# Designing a minibinder against a Veillonellaceae universal stress family protein

The target is a universal stress family protein from Veillonellaceae.

Target sequence: MNGYKKIVVPYDGSTHAQLALDHAASLAKVTGGTLIILYVASLTSAMTRISGFFGSYDAGAVAEQVQQKGEVVLHKAKASVPVEIETDEIFEVGSPGAVIISVADRIGAELIVMGSRGLGTFAGVALGSVSTYVLEHAKIPVIVVK

Starting binder: NEIKRRWLKELREDMRELEEMEERIERQIRENEGSEDEDDLEMQREDVRFFKKIIRKFIERLERELQ

The predicted pose of the binder on its target:
Amino acid sequence: MNGYKKIVVPYDGSTHAQLALDHAASLAKVTGGTLIILYVASLTSAMTRISGFFGSYDAGAVAEQVQQKGEVVLHKAKASVPVEIETDEIFEVGSPGAVIISVADRIGAELIVMGSRGLGTFAGVALGSVSTYVLEHAKIPVIVVK
Amino acid sequence: NEIKRRWLKELREDMRELEEMEERIERQIRENEGSEDEDDLEMQREDVRFFKKIIRKFIERLERELQ
Repeated sequence: MNGYKKIVVPYDGSTHAQLALDHAASLAKVTGGTLIILYVASLTSAMTRISGFFGSYDAGAVAEQVQQKGEVVLHKAKASVPVEIETDEIFEVGSPGAVIISVADRIGAELIVMGSRGLGTFAGVALGSVSTYVLEHAKIPVIVVK
Repeated sequence: NEIKRRWLKELREDMRELEEMEERIERQIRENEGSEDEDDLEMQREDVRFFKKIIRKFIERLERELQ
């Protein structure tokens, strides 16, 4: 019985995230599981102000740019995974650690595989703080890849 | 125009915060040159630059509208 049918892999394009994705892909080959590649875009106070100042059209244009940036990253991630391994991509906005936990819970993920570093944002998130947060709050197994 | 001047002031403050964040990240990059953290820090710097570019366009738009 293979217990890891849904594996969440937070991914930001960094070397650490790629190493984690590579390990997750090797595991999925053995388990027959699906890799759920997750990109988390952080909001800034400026994006909230632009939405309020300039209205829905301009807010939508900014959101589209942010989403396009994340889609490029997710596309590179998917392209790096062997074709026989099933993948799905999720784009979310928010605080990386909290979003990772929330997504894993929502989709019924059985495992999180992530880098020891990375996934930080310019919003002042310390290096390694995301993996520490996930380890402390996840209700499922977490593999932290160094 | 008074409302737009307030918006401009607030976006300029946001830009200063991003500039300070970029400077902090650049110092961390220098302090971690050649380490496994350098790649992660460079990704953070590029994210800050991405948002600075977006915000700058709206600042310039307000500056033109107030002329």

All structures and binding effects here are model predictions, and experiments might show something different.

## Round 1: I55V

Binder I55, in the second helix, rests against target A46. Replacing it with valine increases predicted affinity, and the variant becomes the running best. V55 only grazes target A46, M47 and I50, while binder E10 gains contact with target R49 and binder D40 with target T15. The shorter side chain may let the helices settle more closely onto the target.

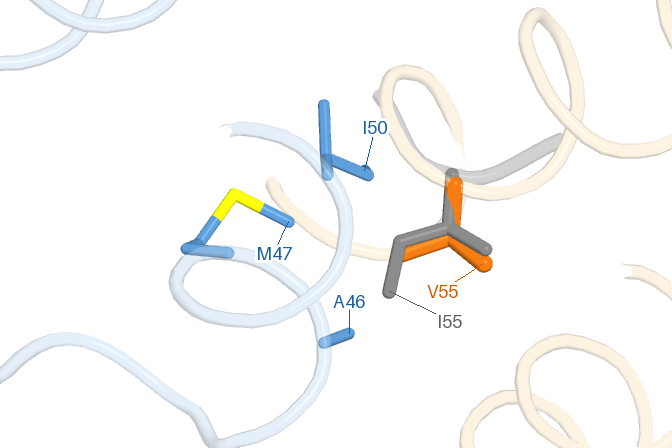
I55V beside target A46, M47 and I50, with the old side chain in gray, the new one in orange and target residues in blue. Throughout, dashed lines are the polar contacts of just the one model drawn; the description keeps to bonds found in a majority of the models.

## Round 2: W7E

In the binder's first helix, W7 lies against target F53. With glutamate here, predicted affinity decreases, and the model cannot place the binder reliably. A charged carboxylate is probably a poor partner for the phenyl ring, even with target R49 nearby.

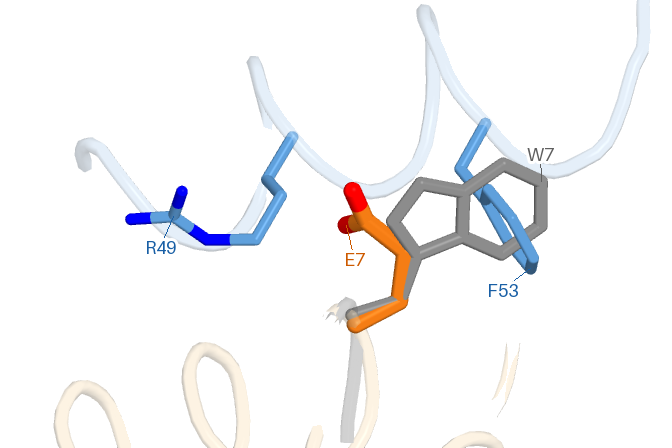
W7E with target R49 and F53.

## Round 3: W7M

Methionine now replaces binder W7, the partner of target F53. Predicted affinity is essentially unchanged, so W7 stays. M7 touches target R49 and F53, and binder I3 takes over from L11 in contacting F53. A flexible nonpolar chain seems an adequate substitute for the indole.

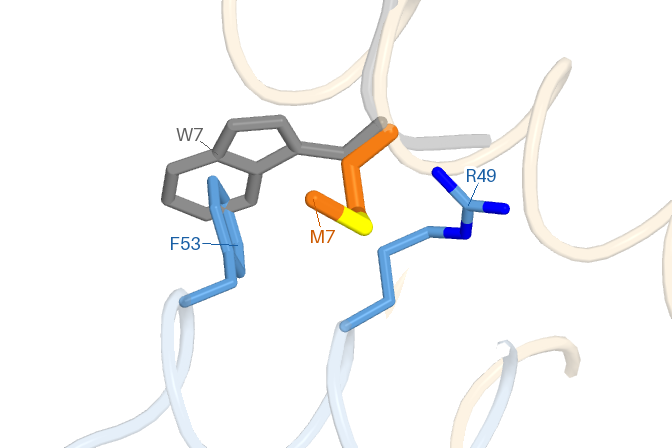
W7M with target R49 and F53.

## Round 4: M43L

Binder M43, in the second helix, covers target loop residues G13 and S14. Leucine leaves predicted affinity about level and is not adopted. L43 touches only S14, and hydrogen bonding to target T15 passes from binder D40 to D39, an exchange that may roughly balance out.

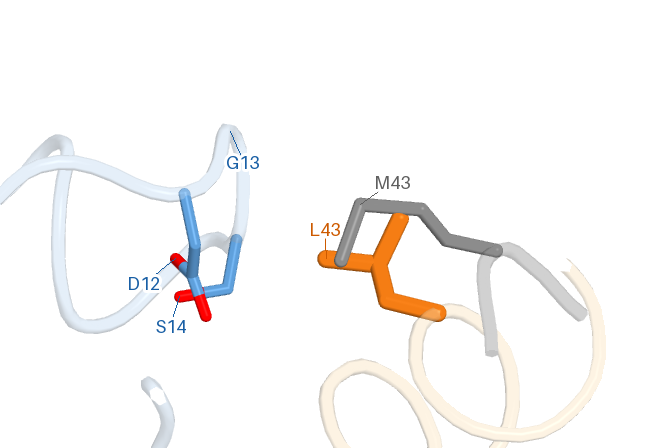
M43L near target D12, G13 and S14.

## Round 5: L18A, R61A and L62F

Binder L18 brushes target T44 and F122. Binder R61 and L62 both contact target F54, and R61 also forms a salt bridge with target D58. Together, the replacements cause a large decrease in predicted affinity, leaving no dependable pose. Losing the salt bridge or crowding F54 could contribute, but the effects cannot be separated.

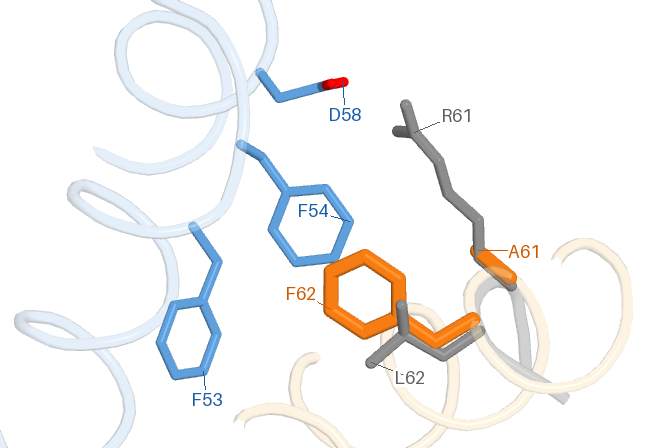
R61A and L62F overlaid on the earlier design's pose, with target F53, F54 and D58.

## Round 6: W7N

Asparagine takes the place of binder W7 against target F53. Predicted affinity decreases sharply, and the binder's placement becomes uncertain. Like glutamate, this small polar residue probably lacks the nonpolar surface that tryptophan and methionine offer F53.

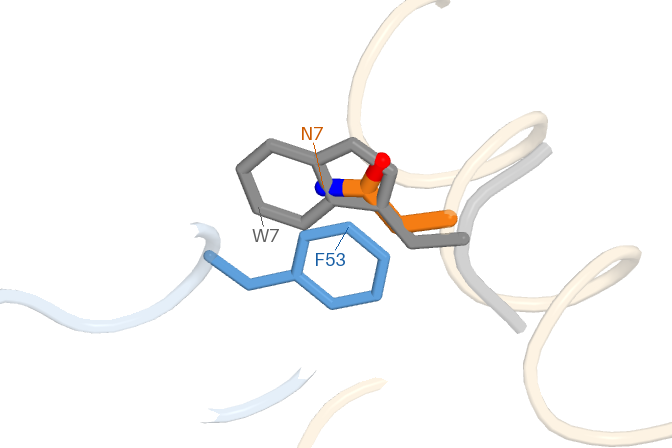
W7N with target F53.

## Round 7: L62P

Binder L62 sits late in the second helix, touching target F54. Proline brings a steep decrease in predicted affinity, and no reliable complex emerges. With no backbone amide hydrogen, proline likely disrupts the helix as well as removing leucine's packing.

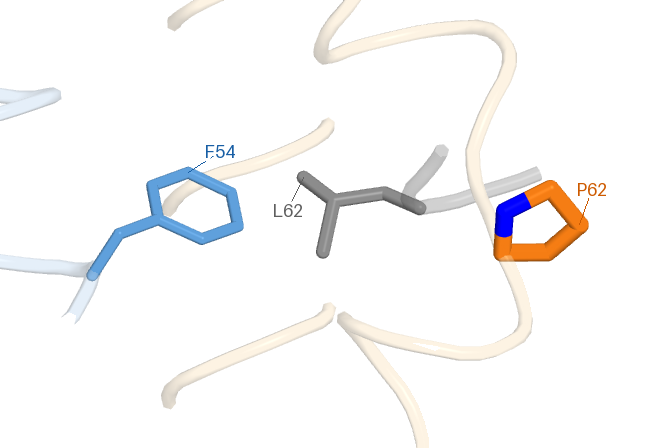
L62P superimposed on the earlier design's pose, with target F54.

## Round 8: E17R, F51E and F58I

Binder E17 lightly touches target S45, binder F51 meets target M47 and F122, and binder F58 lies among target I50, F54, D58 and V62. Predicted affinity decreases greatly for this combination, with no trustworthy pose. A charge in one largely nonpolar patch and a smaller side chain in another are plausible causes, though neither is tested alone.

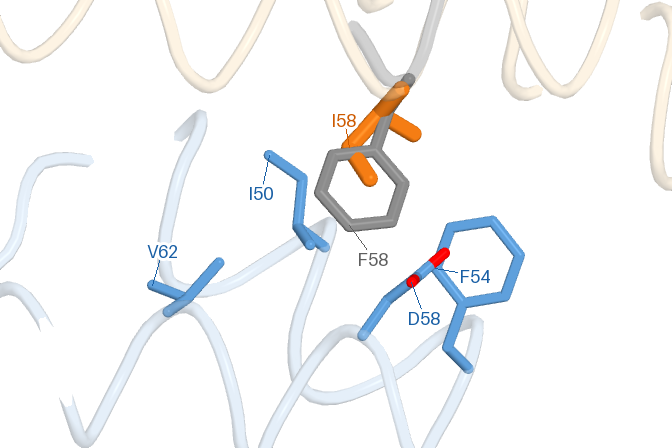
F58I among target I50, F54, D58 and V62.

## Round 9: M21Y

Binder M21, in the first helix, contacts target loop residue F122. Tyrosine makes little difference to predicted affinity, so M21 remains. Y21 packs against target T121 and F122 and hydrogen-bonds to the T121 backbone. The added contacts do not explain the flat result.

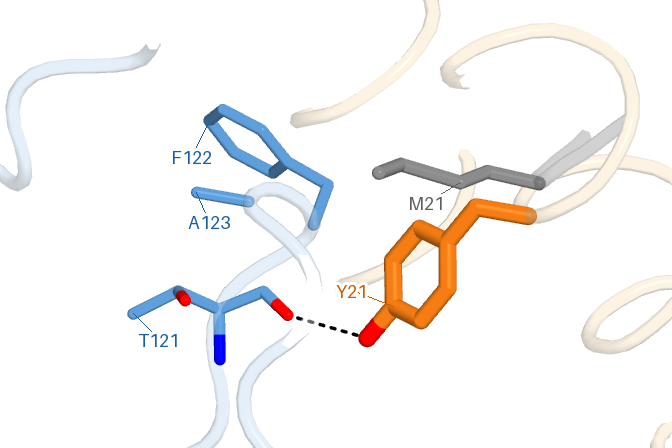
M21Y with target T121, F122 and A123.

## Round 10: D39P, M43L and F58Y

Binder D39 has no persistent target contact, binder M43 covers target G13 and S14, and binder F58 meets target I50, F54, D58 and V62. Predicted affinity increases, and all three replacements enter the running best.

P39 skims target T15, and L43 covers the same residues as methionine. Y58 preserves the ring's packing and adds a hydrogen bond to target D58. That bond is an attractive explanation, but proline near the start of the helix could also help. M43L was neutral alone, and neither of the others is isolated.

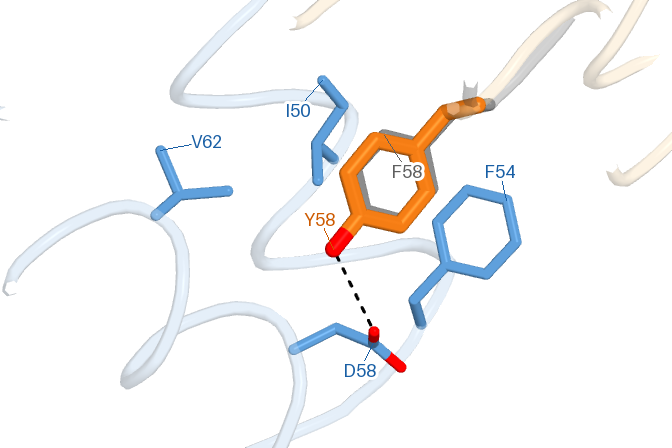
F58Y among target I50, F54, D58 and V62.

## Round 11: F50Y, F51R and I54V

Along the binder's second helix, F50 contacts target Q65, V66 and K69, F51 contacts target T44, M47 and F122, and I54 contacts target M47 and V62. The result is a large decrease in predicted affinity and an unresolved binding pose. Arginine's bulk and charge may fit poorly between M47 and F122, although the other replacements could share responsibility.

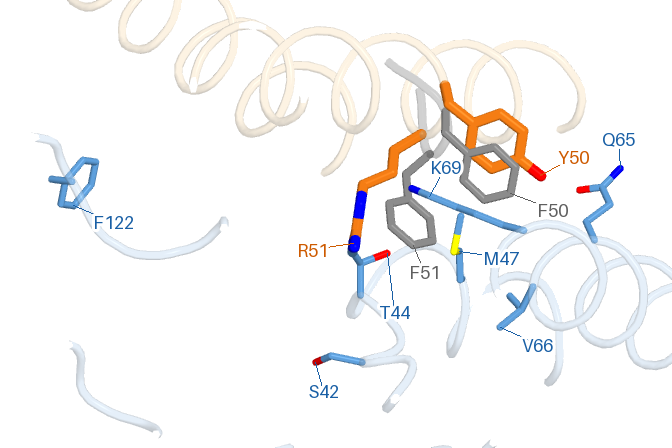
F51R and F50Y with target S42, T44, M47, Q65, V66, K69 and F122.

## Round 12: L18F

Binder L18, in the first helix, currently makes no lasting contact with the target. Phenylalanine increases predicted affinity and joins the running best. F18 reaches target T44, A46 and F122, while binder F51 gives up its contact with T44. The larger ring appears to fill space that leucine left open.

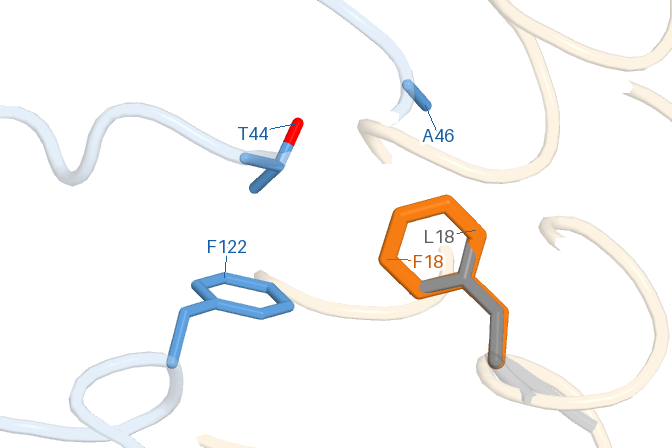
L18F with target T44, A46 and F122.

## Round 13: L11Y, D40Q and F50E

Binder L11 touches target R49 and F53. Binder D40 contacts target S14 and T15, hydrogen-bonding to the side chain and backbone of T15, and binder F50 rests on target Q65, V66 and K69. Predicted affinity decreases markedly, and the model finds no convincing arrangement. Three separate patches change at once, so disturbed hydrogen bonding cannot be distinguished from disturbed packing.

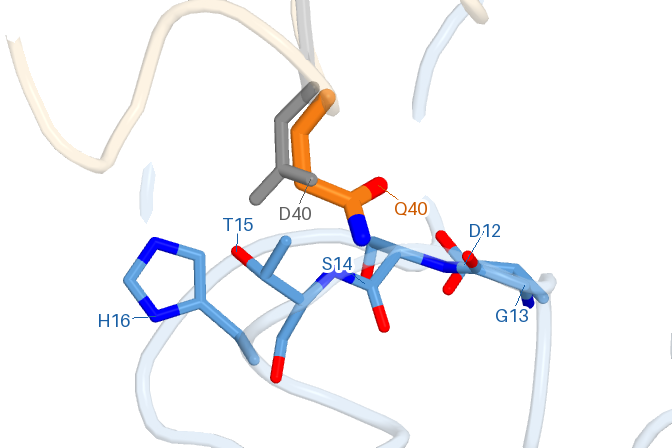
D40Q placed on the earlier design's pose, with target D12, G13, S14, T15 and H16.

## Round 14: F51N

Binder F51 lies against target M47 and F122. With asparagine, predicted affinity holds roughly steady, and the running best keeps F51. N51 hydrogen-bonds to target T44. Binder L11, D40 and F50 gain contacts with target I50, H16 and M47 respectively, while some binder contacts with target S45 and R49 disappear.

The ring is thus dispensable in this design, perhaps because binder F18 also covers F122. If position 51 contributed to the decreases in rounds 8 and 11, charge may have mattered more than losing the ring.

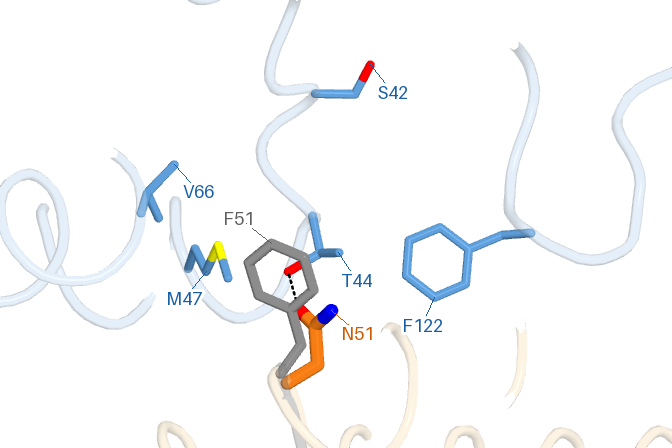
F51N with target S42, T44, M47, V66 and F122.

## Round 15: K53R

Binder K53, in the second helix, has no regular partner on the target. Arginine leaves predicted affinity much as it was and is not carried forward. R53 also makes no steady contact, consistent with a charge-preserving replacement outside the interface.

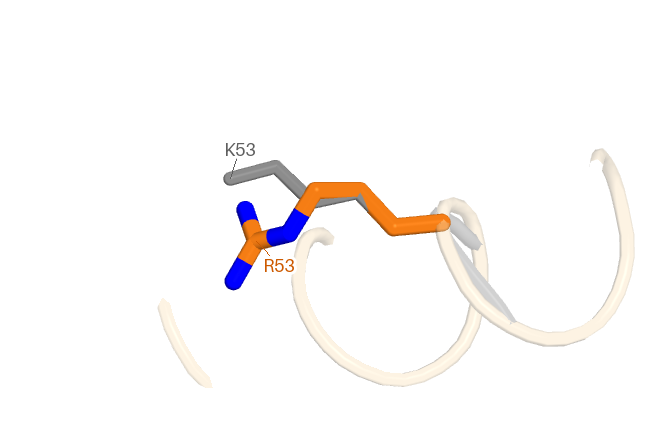
K53R, with no target residue near enough to draw.

## Round 16: W7M

Methionine is tried again at binder W7, which still touches target F53 in the updated running best. Predicted affinity scarcely moves, and W7 is retained. M7 contacts target R49 and F53, and binder I3 reaches F53 as binder E10 and L11 lose it. Methionine's tolerance therefore holds in both backgrounds.

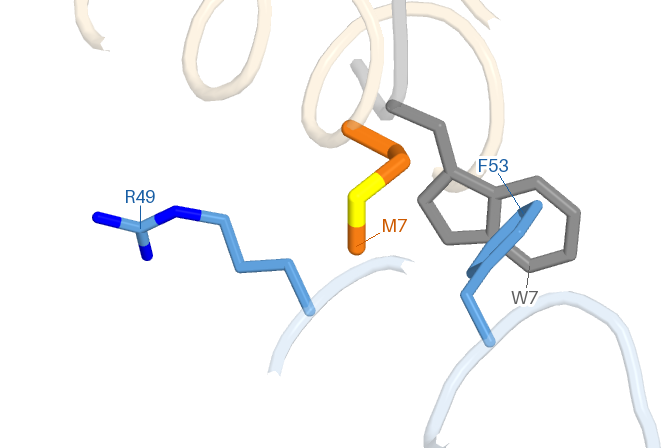
W7M beside target R49 and F53.

## Round 17: L43I, F50V and L62K

Binder L43 covers target G13 and S14, binder F50 meets target Q65, V66 and K69, and binder L62 touches target F54. These replacements decrease predicted affinity substantially, and the pose is no longer well defined. Two β-branched residues may weaken the helix, valine offers less surface, and lysine brings charge beside F54. No single cause is established.

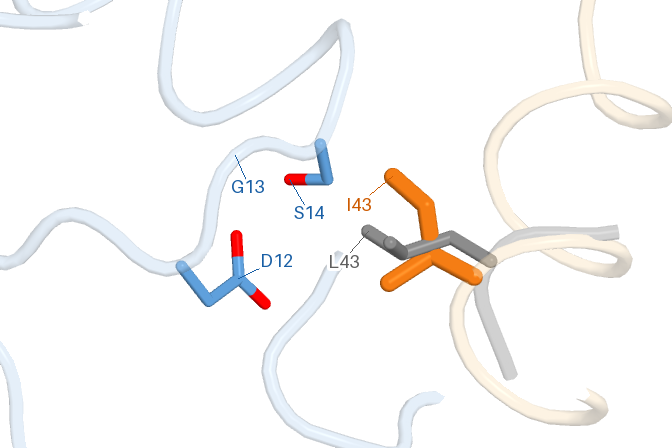
L43I near target D12, G13 and S14.

## Round 18: W7L

Leucine replaces binder W7 at its contact with target F53. Predicted affinity decreases, so tryptophan stays. L7 touches target R49, F53 and F54. Binder I3 and K4 gain F53, binder E10 loses it, and binder L11 trades it for target A46. These contacts do not explain why leucine fares worse than methionine, but nonpolar character alone seems insufficient.

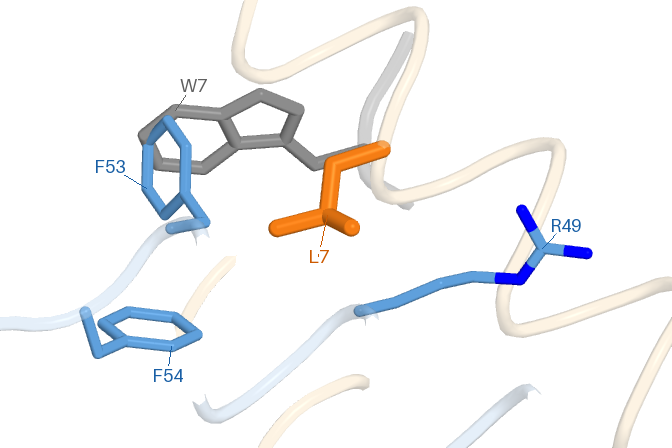
W7L with target R49, F53 and F54.

## The best design

The overall best comes from round 12 and carries L18F, D39P, M43L, I55V and F58Y. Its predicted affinity is far higher than that of the starting binder, and its interface is modelled with confidence.

Final binder: NEIKRRWLKELREDMREFEEMEERIERQIRENEGSEDEPDLELQREDVRFFKKIVRKYIERLERELQ

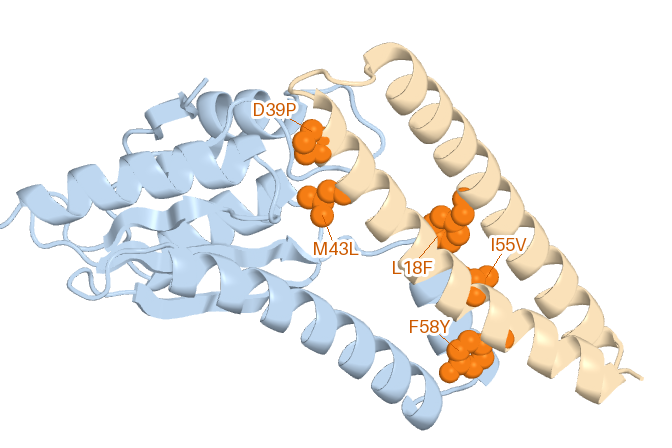
The complete complex, with the target in pale blue, the binder in pale orange and side chains that differ from the start as orange spheres.

## What this target wants from a binder

The predictions favor two helices that cover the target's F53, F54 and F122 with nonpolar side chains. On the first helix, binder position 7 suits tryptophan or methionine against target F53, supported by binder L11. Position 18 favors phenylalanine over leucine for reaching target T44, A46 and F122, and position 21 accepts methionine or tyrosine.

On the second helix, binder F50 lies along target Q65, V66 and K69, binder I54 meets target V62, and binder L62 covers target F54. Binder Y58 combines ring packing with a hydrogen bond to target D58, although its benefit is seen only in combination. Position 55 favors valine over isoleucine, position 43 accepts methionine or leucine, and position 51 tolerates asparagine in a design containing F18.

Polar partners complete the modelled interface: binder E10 and D14 pair with target R49, binder D47 with target K69, binder R61 with target D58, and binder D40 with target T15. None of these is tested alone.

The predictions disfavor glutamate, asparagine or leucine at binder position 7 and proline at 62. Charged residues at 50, 51 or 62, and smaller ones at 50 or 58, also call for caution, though that evidence comes only from combined replacements.